Side-chain changes in a nanobody against the Holliday junction resolvase RecU

The starting design is a nanobody that sits against the C-terminal region of RecU, with its CDR2 loop lying along a helix.

RecU target: MNYPNGKPYSKNKPLDGRKSSPFSSNIEYGGRGMTLEKDIEQSNTFYLKSGIAVIHKKPTPVQIVNVHYPKRSKAVINEAYFRTPSTTDYNGVYNGYYIDFEAKETKNKTSFPLNNIHAHQVEHMKNTYHQKGIVFLMIRFKSLDEVYLLPYSKFEKYWQRYINNIKKSITVEEIRKNGYHIPYQYQPRLNYLKAVDKLILDESEDRV

Starting nanobody: EVQLVESGGGLVQAGGSLRLSCVASGITFGNGLNAWYRQPPGNERDWVATIINFSTFYADSVKGRFTVSRDNAKNTLYLQMNSLEPEDTATYYCWDRRNRIWGQGTLVTVSS

Co-folded model of the target and the binder:
């Protein structure tokens, strides 16, 4: 990192150790340290403003326990509990298709652990898939900086493997083989609907 | 009235090229799913190519030879057909998924 007037600066003294020193491994994409959820929300905002799709994150499920009214027209939640999600985090409409997906990150470099997914969410995904929804997991391997779309149709066998106590994870190689890679770009940050286009063609009855 | 009208078919020698057009009226293609199908004489209608907002897809038999495109300003779907073979002889149809309508078809004959 260089300062104006000739001083170098670098929050990049490598560190290093540090994974990216003067190299531009993570700075060429601006905002590369953002969470997967923030990247999806930026992409969804772009899709909405561009008239491409209407896809939103579902509200966080809470049980409200106590509400205070300091003024007649103002309510303040004093106490609430988080509830276990019963469905996936995102849904919407794209080209007349119902889109439904869960987004997960892992720091693991070799596999995606399945203990992060609730059985209620998988049952929701199954029911939605059987109603002809476009259903998938979006999985980020944070240390690899790779994002994949894994269709429910490919995920189901790994979920069965998990609940039968055969293996507790999906390897990165299995996800690369059965999923669709989603590259980062400037706008939208994650063009995951390009992967959805391919999924629609590969699995939709509309082609025939 | 809503309709799709194909044009650009004709007789061409093997190895030649044609460009088909499909003009929509009464509807807008936009970013939707549109496709080309073909029906060889005496056979069933076969999928050829699809365009959707971000992507194009092709049947294996036409990959590398055919290109689907769309000009939204002209509300027109195109199929550029290169390196034509006698097996490409068929009536070619335009399809709009949203409205579930077909065009009337345009005949392509490829002679050896």
């Amino acid at each position: 990192m260089n300062y104006p007037n000739g001083k170098p600066y670098s929050k990049n003294k490598p560190l290093d150790g540090r994974k990216s020193s003067p190299f531009s491994s993570n700075i060429e994409y601006g905002g590369r340290g953002m969470t997967l959820e923030k990247d999806i929300e930026q992409s969804n905002t772009f899709y909405l403003k561009s008239g491409i799709a209407v896809i939103h994150k579902k509200p966080t499920p809470v049980q409200i326990v106590n509400v205070h009214y300091p003024k007649r027209s103002k309510a303040v939640i004093n106490e609430a509990y988080f509830r276990t999600p019963s469905t996936t985090d995102y849904n919407g409409v794209y080209n007349g298709y119902y889109i439904d997906f869960e987004a997960k990150e892992t720091k693991n470099k070799t596999s995606f652990p399945l203990n992060n997914i609730h059985a209620h969410q998988v049952e929701h995904m199954k029911n939605t898939y059987h109603q002809k929804g476009i259903v998938f997991l979006m999985i980020r391997f944070k240390s690899l900086d790779e994002v994949y779309l894994l269709p429910y149709s490919k995920f189901e066998k790994y979920w069965q493997r998990y609940i039968n106590n055969i293996k507790k994870s999906i390897t990165v190689e299995e996800i690369r083989k059965n999923g669709y890679h989603i590259p980062y770009q400037y706008q939208p940050r994650l063009n995951y609907l390009k992967a959805v286009d391919k999924l629609i063609l590969d699995e939709s009855e509309d082609r025939v | 009235e809503v309709q799709l009208v194909e044009s650009g078919g004709g007789l061409v020698q093997a190895g030649g090229s044609l460009r088909l057009s499909c003009v929509a009226s009464g509807i807008t293609f936009g970013n939707g799913l549109n496709a080309w199908y073909r029906q060889p004489p005496g056979n069933e209608r076969d999928w050829v190519a699809t365009i959707i907002n971000f992507s194009t897809f092709y049947a294996d038999s036409v990959k590398g030879r055919f290109t689907v495109s769309r000009d939204n300003a002209k509300n027109t779907l195109y199929l550029q057909m290169n390196s034509l073979e006698p097996e490409d002889t068929a009536t070619y149809y335009c399809w709009d998924r949203r409205n579930r309508i077909w065009g009337q078809g345009t005949l392509v004959t490829v002679s050896s």

Numbering is sequential along each chain, with no antibody scheme applied. All structures and binding effects here come from computation rather than experiment.

In CDR2, binder Ile52, Phe54, Ser55 and Phe57 gather around target Asp197. Binder Asn31 in CDR1 hydrogen-bonds through its backbone to target Asn95, and Arg97 in CDR3 forms a salt bridge with target Asp206. The binder's framework residues Tyr37 and Trp47 meet target Arg207. Each mutant is built on the best design so far, called the baseline, and compared with it. Changes always refer to binder residues.

Mutant 1. The change p.Phe57Tyr adds a hydroxyl to a CDR2 ring that rests against target Asp197, Lys198 and Leu201. What it does, in the model, is sharply reduce binding, and the baseline stays. No reliable binding arrangement emerges. The hydroxyl may be hard to accommodate where the ring lies, though there are no contacts to confirm this.

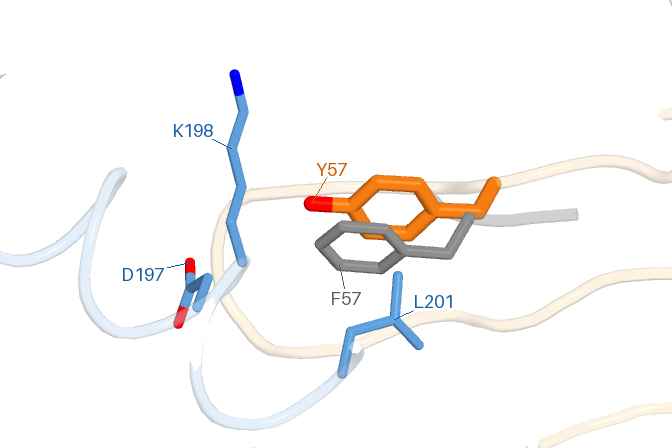
The p.Phe57Tyr site beside target Asp197, Lys198 and Leu201, with the old side chain gray, the new one orange and target residues blue. Here and below, any dashes link polar atoms that lie close in one sampled model; only those that persist from model to model count as bonds in the text.

Mutant 2. Here p.Ile52Arg accompanies p.Asn53Thr in CDR2. Binder Ile52 leans on target Asp197 and Ile200, while Asn53 only grazes target Ile52, Tyr94, Asn95 and Asp197. One would expect this mutant to bind far more weakly than the baseline, so it is set aside. The model cannot place it with confidence. A long, charged arginine may suit the partly hydrophobic site poorly, but the two changes cannot be separated.

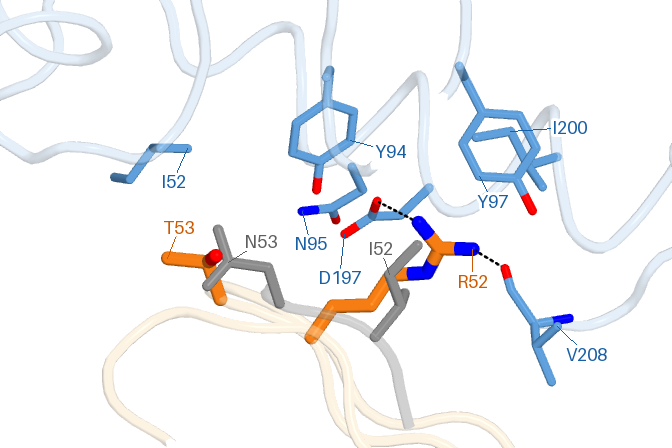
The changes p.Ile52Arg and p.Asn53Thr near target Tyr94, Asn95, Asp197 and Ile200.

Mutant 3. This mutant combines p.Phe54Tyr and p.Phe57Asp. Binder Phe54 nestles among target Tyr47, Ile52, Asn191, Leu193, Lys194 and Asp197, and Phe57 lies along the helix by target Leu201. The pair is predicted to be affinity-enhancing and becomes the baseline. Binder Asp57 still touches target Leu201 and gains a salt bridge to Arg207, despite the like charge of target Asp202 nearby. Binder Tyr54 loses target Tyr47 and Ile52. Elsewhere, binder Tyr37 gains a hydrogen bond to the backbone of target Val208, and Ser55 loses one to target Asp197. The salt bridge is a plausible source of the gain, but neither change is tested alone.

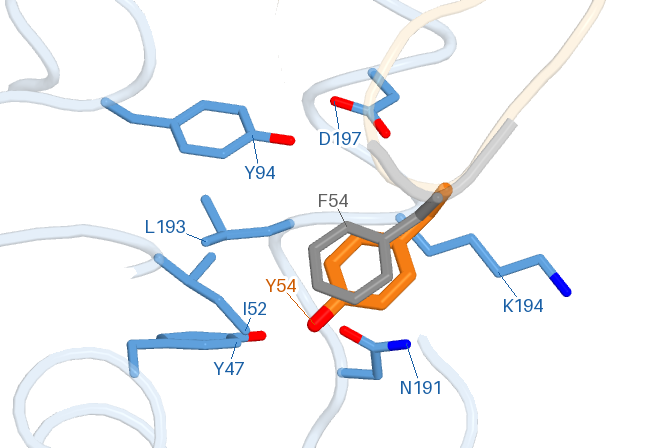
The p.Phe54Tyr site among target Tyr47, Ile52, Asn191, Leu193, Lys194 and Asp197.

Mutant 4. Next come p.Tyr54Lys and p.Ser55Tyr. Binder Tyr54 contacts target Asn191, Leu193, Lys194 and Asp197, and Ser55 sits against Asp197. This mutant is dropped, with much weaker predicted binding. It finds no dependable placement. Trading a ring for a positive charge beside target Lys194 could be costly, as could adding bulk next door.

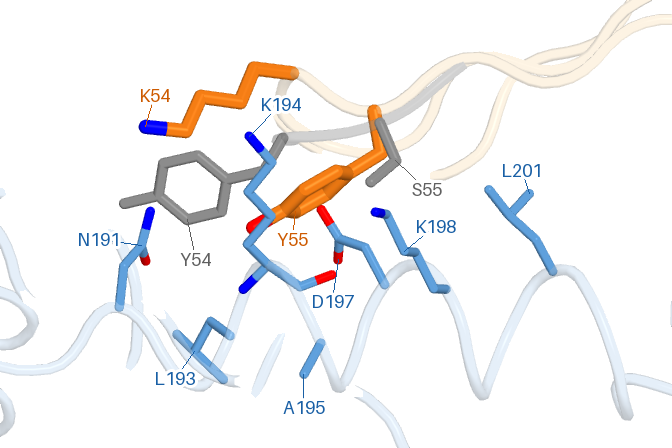
The changes p.Tyr54Lys and p.Ser55Tyr, laid onto the earlier design's pose near target Lys194, Asp197 and Lys198.

Mutant 5. The changes are p.Asn31Met in CDR1 and p.Arg98Thr in CDR3. Binder Asn31 holds target Asn95 through its backbone, while Arg98 has no lasting contact. Together they reduce predicted binding, and neither is kept. Binder Met31 preserves the backbone bond, and Thr98 remains unengaged. The differences appear in CDR2, where Ser55 regains its hydrogen bond to target Asp197 but Tyr54 loses target Asn191, Leu193 and Lys194. That lost packing may account for the decline.

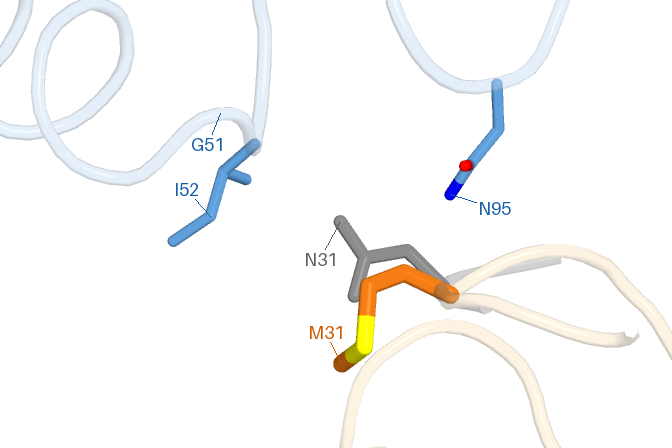
The p.Asn31Met site beside target Gly51, Ile52 and Asn95.

Mutant 6. With p.Ser55Val, a branched hydrophobic side chain replaces the small polar one lying against target Asp197. One would expect far weaker binding than the baseline's, and serine stays. The model offers no trustworthy complex, so contacts cannot explain why this loop takes the valine so badly.

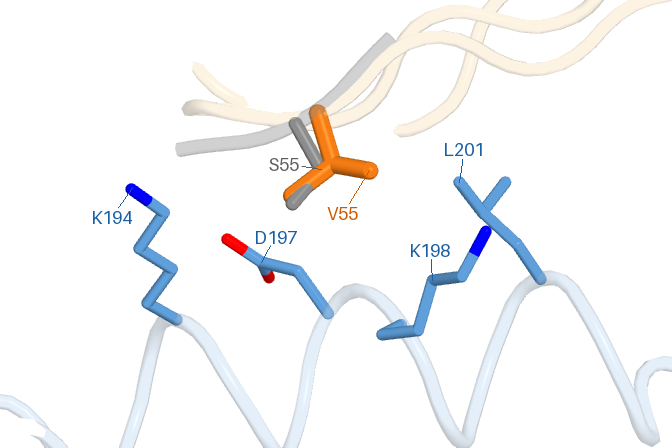
The p.Ser55Val site beside target Lys194, Asp197, Lys198 and Leu201.

Mutant 7. This mutant pairs p.Tyr54His with p.Trp95Arg. Binder Tyr54 lies against target Asn191, Leu193, Lys194 and Asp197, and Trp95 in CDR3 touches target Asp206. The pair is predicted to be strongly affinity-lowering and is discarded. No convincing arrangement forms, although arginine could in principle pair with the aspartate. The smaller, more polar histidine, the missing tryptophan or both may be responsible.

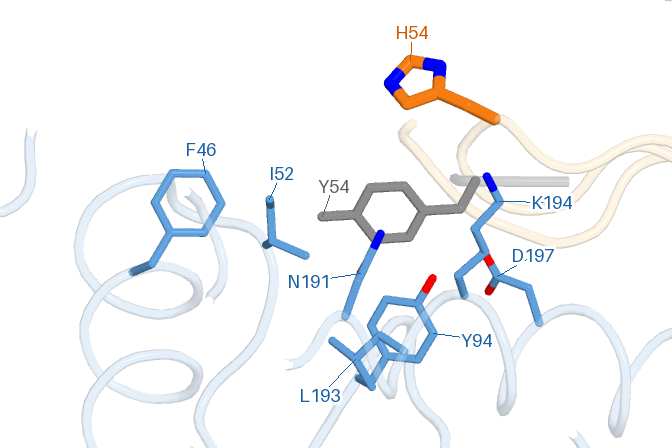
The p.Tyr54His site near target Asn191, Leu193, Lys194 and Asp197.

Mutant 8. On its own, p.Asn31Leu replaces the CDR1 residue whose backbone bonds to target Asn95. It is another one to drop, as predicted binding is worse. The backbone bond survives and binder Ser55 regains its bond to target Asp197, but Tyr54 again loses target Asn191, Leu193 and Lys194. The resemblance to mutant 5 suggests that, in this baseline, a change at position 31 can disturb how CDR2 sits.

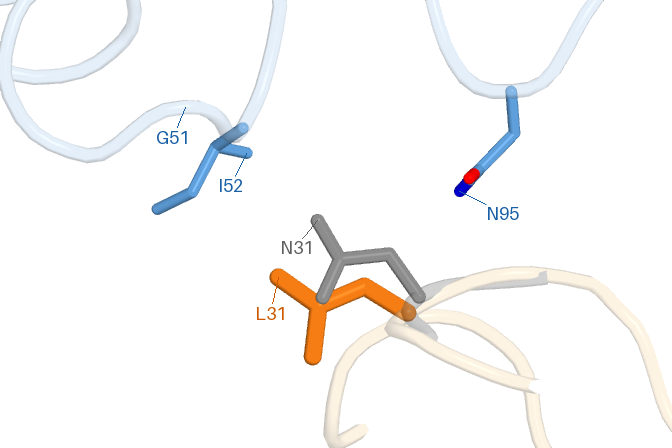
The p.Asn31Leu site beside target Gly51, Ile52 and Asn95.

Mutant 9. Here p.Asn53Thr joins p.Tyr54Phe, which restores the original ring. Binder Asn53 makes only glancing contacts, while Tyr54 meets target Asn191, Leu193, Lys194 and Asp197. What the pair does, by prediction, is boost binding, making this the new baseline. Binder Thr53 presses against target Ile52 and Tyr94, hydrogen-bonds to Tyr94 and Asn95, and bonds through its backbone to Asp197. Binder Phe54 recovers target Tyr47 and Ile52. Threonine offers both a hydroxyl and a methyl to a mixed surface, and phenylalanine seems to suit the hydrophobic end of its pocket, so both may contribute.

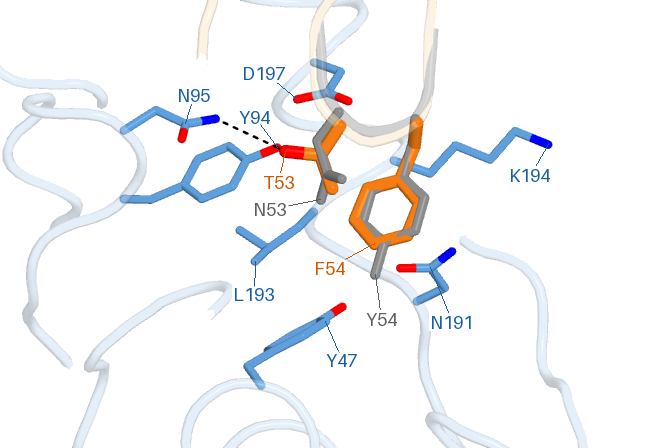
The changes p.Tyr54Phe and p.Asn53Thr among target Tyr47, Tyr94, Asn95, Leu193 and Asp197.

Mutant 10. The changes are p.Asn31Tyr and p.Ile52Val. Binder Asn31 makes its backbone bond to target Asn95, and binder Ile52 now touches target Asp197, Ile200 and Leu201. One would expect this mutant to bind about as tightly as the baseline, which is retained. Binder Tyr31 keeps the bond and adds contact with target Gly51 and Ile52, while the shorter Val52 loses target Ile200. A gain and a loss may cancel, or both may be minor.

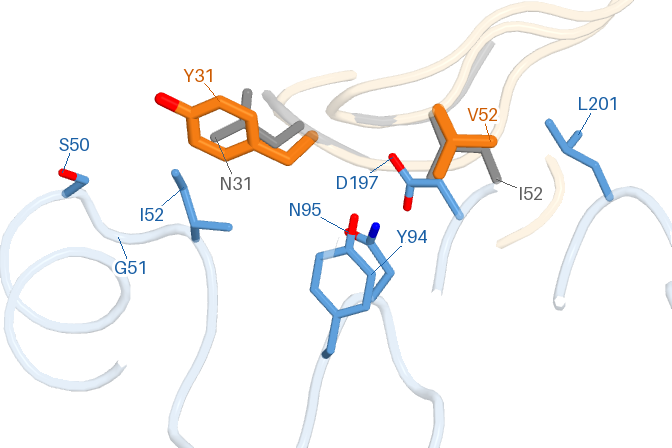
The changes p.Ile52Val and p.Asn31Tyr near target Gly51, Ile52, Asn95, Asp197 and Leu201.

Mutant 11. This mutant carries p.Phe54Leu and p.Arg97Ile. Binder Phe54 fills the pocket between target Tyr47 and Leu193. Binder Arg97 hydrogen-bonds to target Tyr97 and the backbone of Asn95, and forms a salt bridge with Asp206. The pair is predicted to lower affinity greatly and is not kept. Its position on the target is unresolved. Isoleucine cannot make arginine's polar contacts, and leucine lacks the ring's broad face, so either could matter.

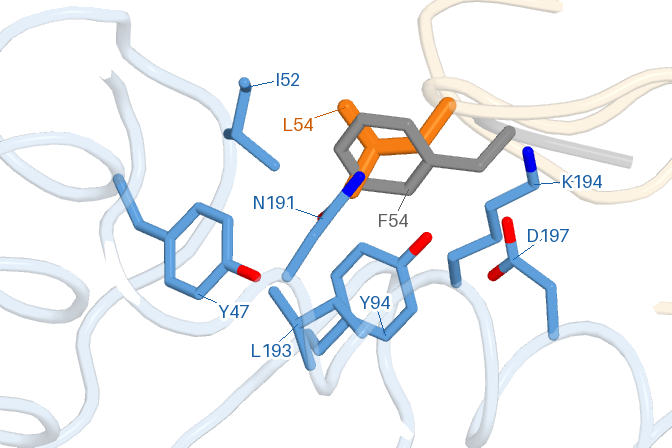
The p.Phe54Leu site among target Tyr47, Ile52, Leu193 and Asp197.

Mutant 12. Next, p.Ile52Asn and p.Arg97Lys alter the binder's contact with target Asp197, Ile200 and Leu201 and its links to target Asn95, Tyr97 and Asp206. This mutant is rejected, with far poorer predicted binding. No reliable complex results. Lysine keeps the charge but lacks arginine's spread of hydrogen-bond donors, while asparagine puts a polar group against hydrophobic residues. Either is a reasonable suspect.

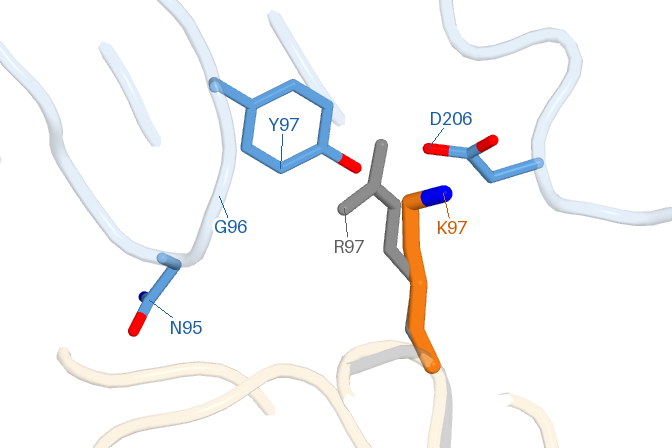
The change p.Arg97Lys, laid onto the earlier design's pose near target Asn95, Tyr97 and Asp206.

Mutant 13. Here p.Leu33Pro accompanies p.Asp57Leu. Binder Leu33 in CDR1 just brushes target Tyr97 and Ile200, while Asp57 touches target Leu201 and pairs with Arg207. Their combined effect is to reduce predicted binding, so the baseline holds. Binder Pro33 reaches target Asn95 and Val208, and Leu57 keeps target Leu201 without the salt bridge. Binder Arg97 trades target Asp206 for Val208, binder Ile52 loses target Ile200, and binder Thr50 gains a bond to the backbone of target Arg207. The lost charge pairs probably outweigh the additions.

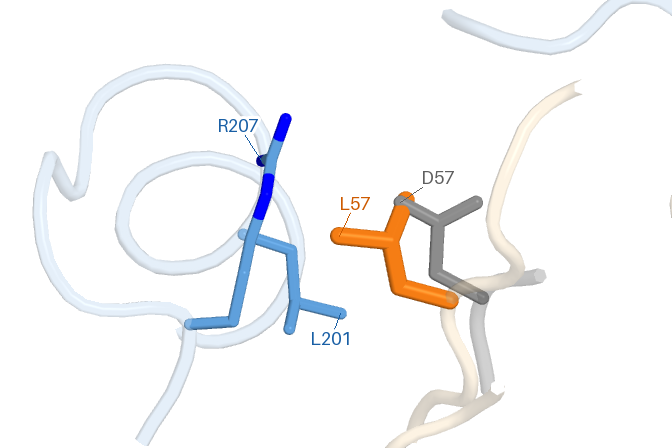
The p.Asp57Leu site beside target Leu201 and Arg207.

Mutant 14. The single change p.Phe54Gln puts a flexible amide in place of the ring enclosed by target Tyr47, Ile52, Leu193 and their neighbors. One would expect weaker binding than the baseline's, and phenylalanine stays. Binder Gln54 touches target Phe23 and Lys194, hydrogen-bonds to Asn191 and keeps its backbone bond to Asp197. It gives up target Tyr47, Ile52 and Leu193, and binder Ser55 loses its backbone bond to target Asp197. The new hydrogen bond apparently cannot replace the hydrophobic packing.

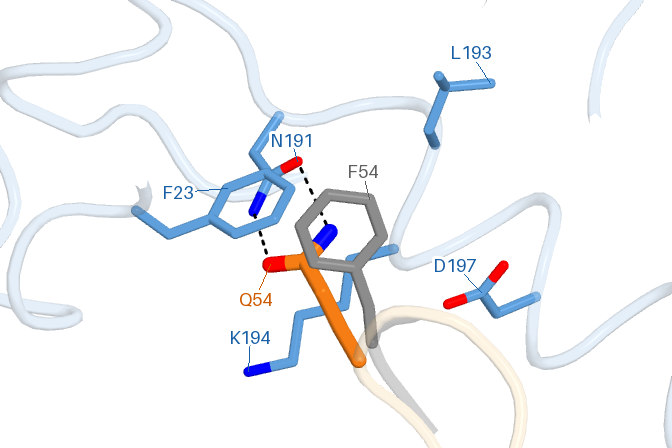
The change p.Phe54Gln near target Phe23, Asn191, Lys194 and Asp197, with the old binder laid onto the new pose.

Mutant 15. The changes p.Ile52Gly and p.Phe54Leu shrink two CDR2 residues, one lying against target Ile200 and Leu201 and the other in the pocket by target Tyr47. The pair is predicted to be severely affinity-lowering and is left behind. The model settles on no clear placement. Both changes remove hydrophobic surface, and glycine may also loosen the loop.

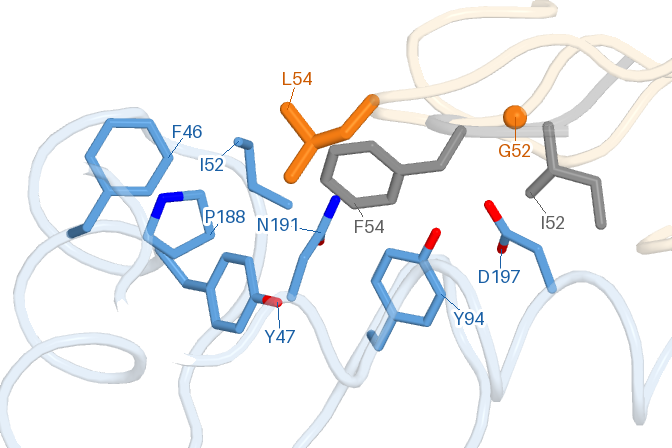
The changes p.Phe54Leu and p.Ile52Gly near target Tyr47, Ile52, Tyr94 and Asp197.

Mutant 16. The change p.Ser55Val is made on the current baseline, where binder Ser55 touches target Asp197 and bonds to it through the backbone. This one is a keeper, with better predicted binding, and becomes the baseline. Binder Val55 spreads across target Lys194, Asp197, Lys198 and Leu201, although the backbone bond goes, as does the bond from binder Arg97 to target Asn95. Valine probably benefits from the leucine and the hydrocarbon stems of the lysines. The same change fares very badly in mutant 6, which has Asn53 and Tyr54, so Thr53, Phe54 or both may position the loop to accept it.

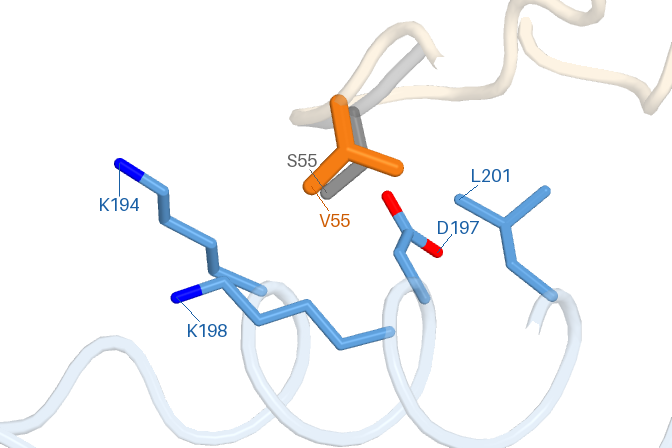
The p.Ser55Val site beside target Lys194, Asp197, Lys198 and Leu201.

Mutant 17. With p.Gly32Tyr, a large ring arrives at a CDR1 position that scarcely reaches target Asn95. What it does, as modelled, is reduce binding, so glycine stays. Binder Tyr32 does rest against target Asn95, and the contacts leave the decline unexplained. The loop may need glycine's backbone freedom.

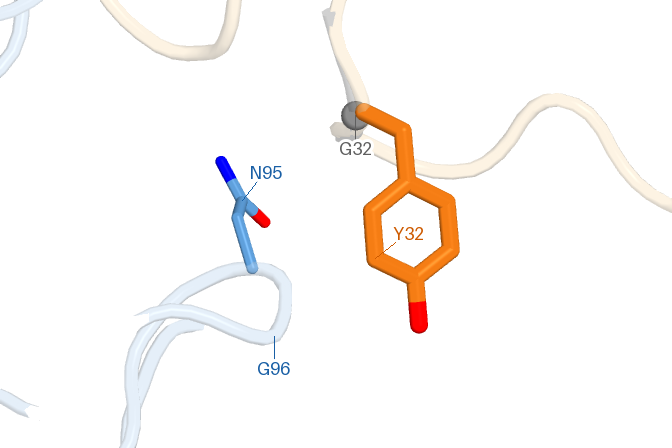
The p.Gly32Tyr site beside target Asn95 and Gly96.

Mutant 18. This mutant combines p.Phe54Gln and p.Trp95Asn. Binder Phe54 occupies its pocket by target Tyr47 and Leu193, while Trp95 now only skims target Asp206. One would expect much weaker binding than the baseline's, and neither change is kept. Binder Gln54 behaves as in mutant 14, and Asn95 makes no lasting contact. Binder Tyr37 loses its hold on target Arg207, and Thr53 no longer presses against target Tyr94. The steeper fall hints that tryptophan supports the binding face, although the baseline also differs from that of mutant 14.

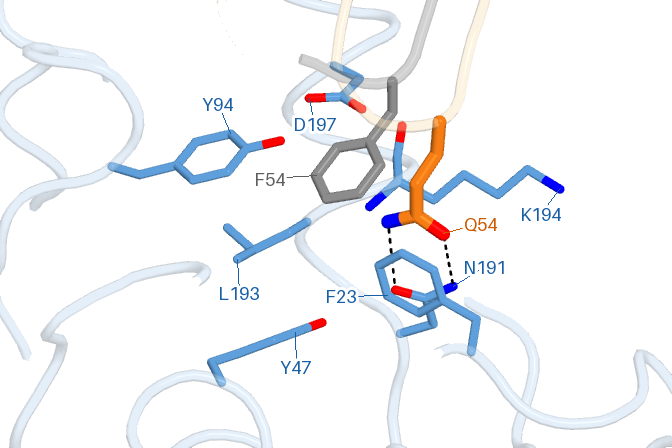
The p.Phe54Gln site near target Phe23, Tyr47, Asn191, Lys194 and Asp197.

The best design overall is mutant 16, which differs from the start by p.Asn53Thr, p.Ser55Val and p.Phe57Asp. It is predicted to bind far better than the starting nanobody, with a confidently modelled interface.

Final nanobody: EVQLVESGGGLVQAGGSLRLSCVASGITFGNGLNAWYRQPPGNERDWVATIITFVTDYADSVKGRFTVSRDNAKNTLYLQMNSLEPEDTATYYCWDRRNRIWGQGTLVTVSS

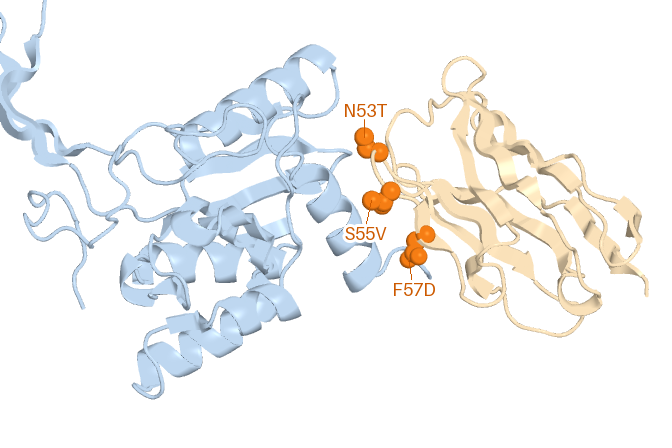
The whole final complex, with the target pale blue, the binder pale orange and side chains that differ from the start shown as orange spheres.

For this face of RecU, the predictions favor a closely fitted CDR2 loop around target Asp197, flanked by charge pairs. Binder position 54 does best with phenylalanine against target Tyr47, Ile52 and Leu193. Position 52 suits a branched hydrophobic residue near target Ile200 and Leu201. Threonine at 53 supplies hydrogen bonds to target Tyr94 and Asn95, and valine at 55 helps once Thr53 and Phe54 are present. At the edge, the favored binder has Asp57 paired with target Arg207, and Arg97 and Arg100 paired with target Asp206. Its framework Tyr37 and Trp47 also rest against target Arg207.

The predictions argue against glutamine at binder position 54, tyrosine at 32 or 57, and leucine at 31, each in the baseline where it is tested. Paired changes also caution, less directly, against other replacements for the six-membered ring at 54, polar residues or glycine at 52, and the loss of Trp95 or Arg97. An added contact does not guarantee better predicted binding, and a change rejected in one baseline can deserve another try once its neighbors have changed.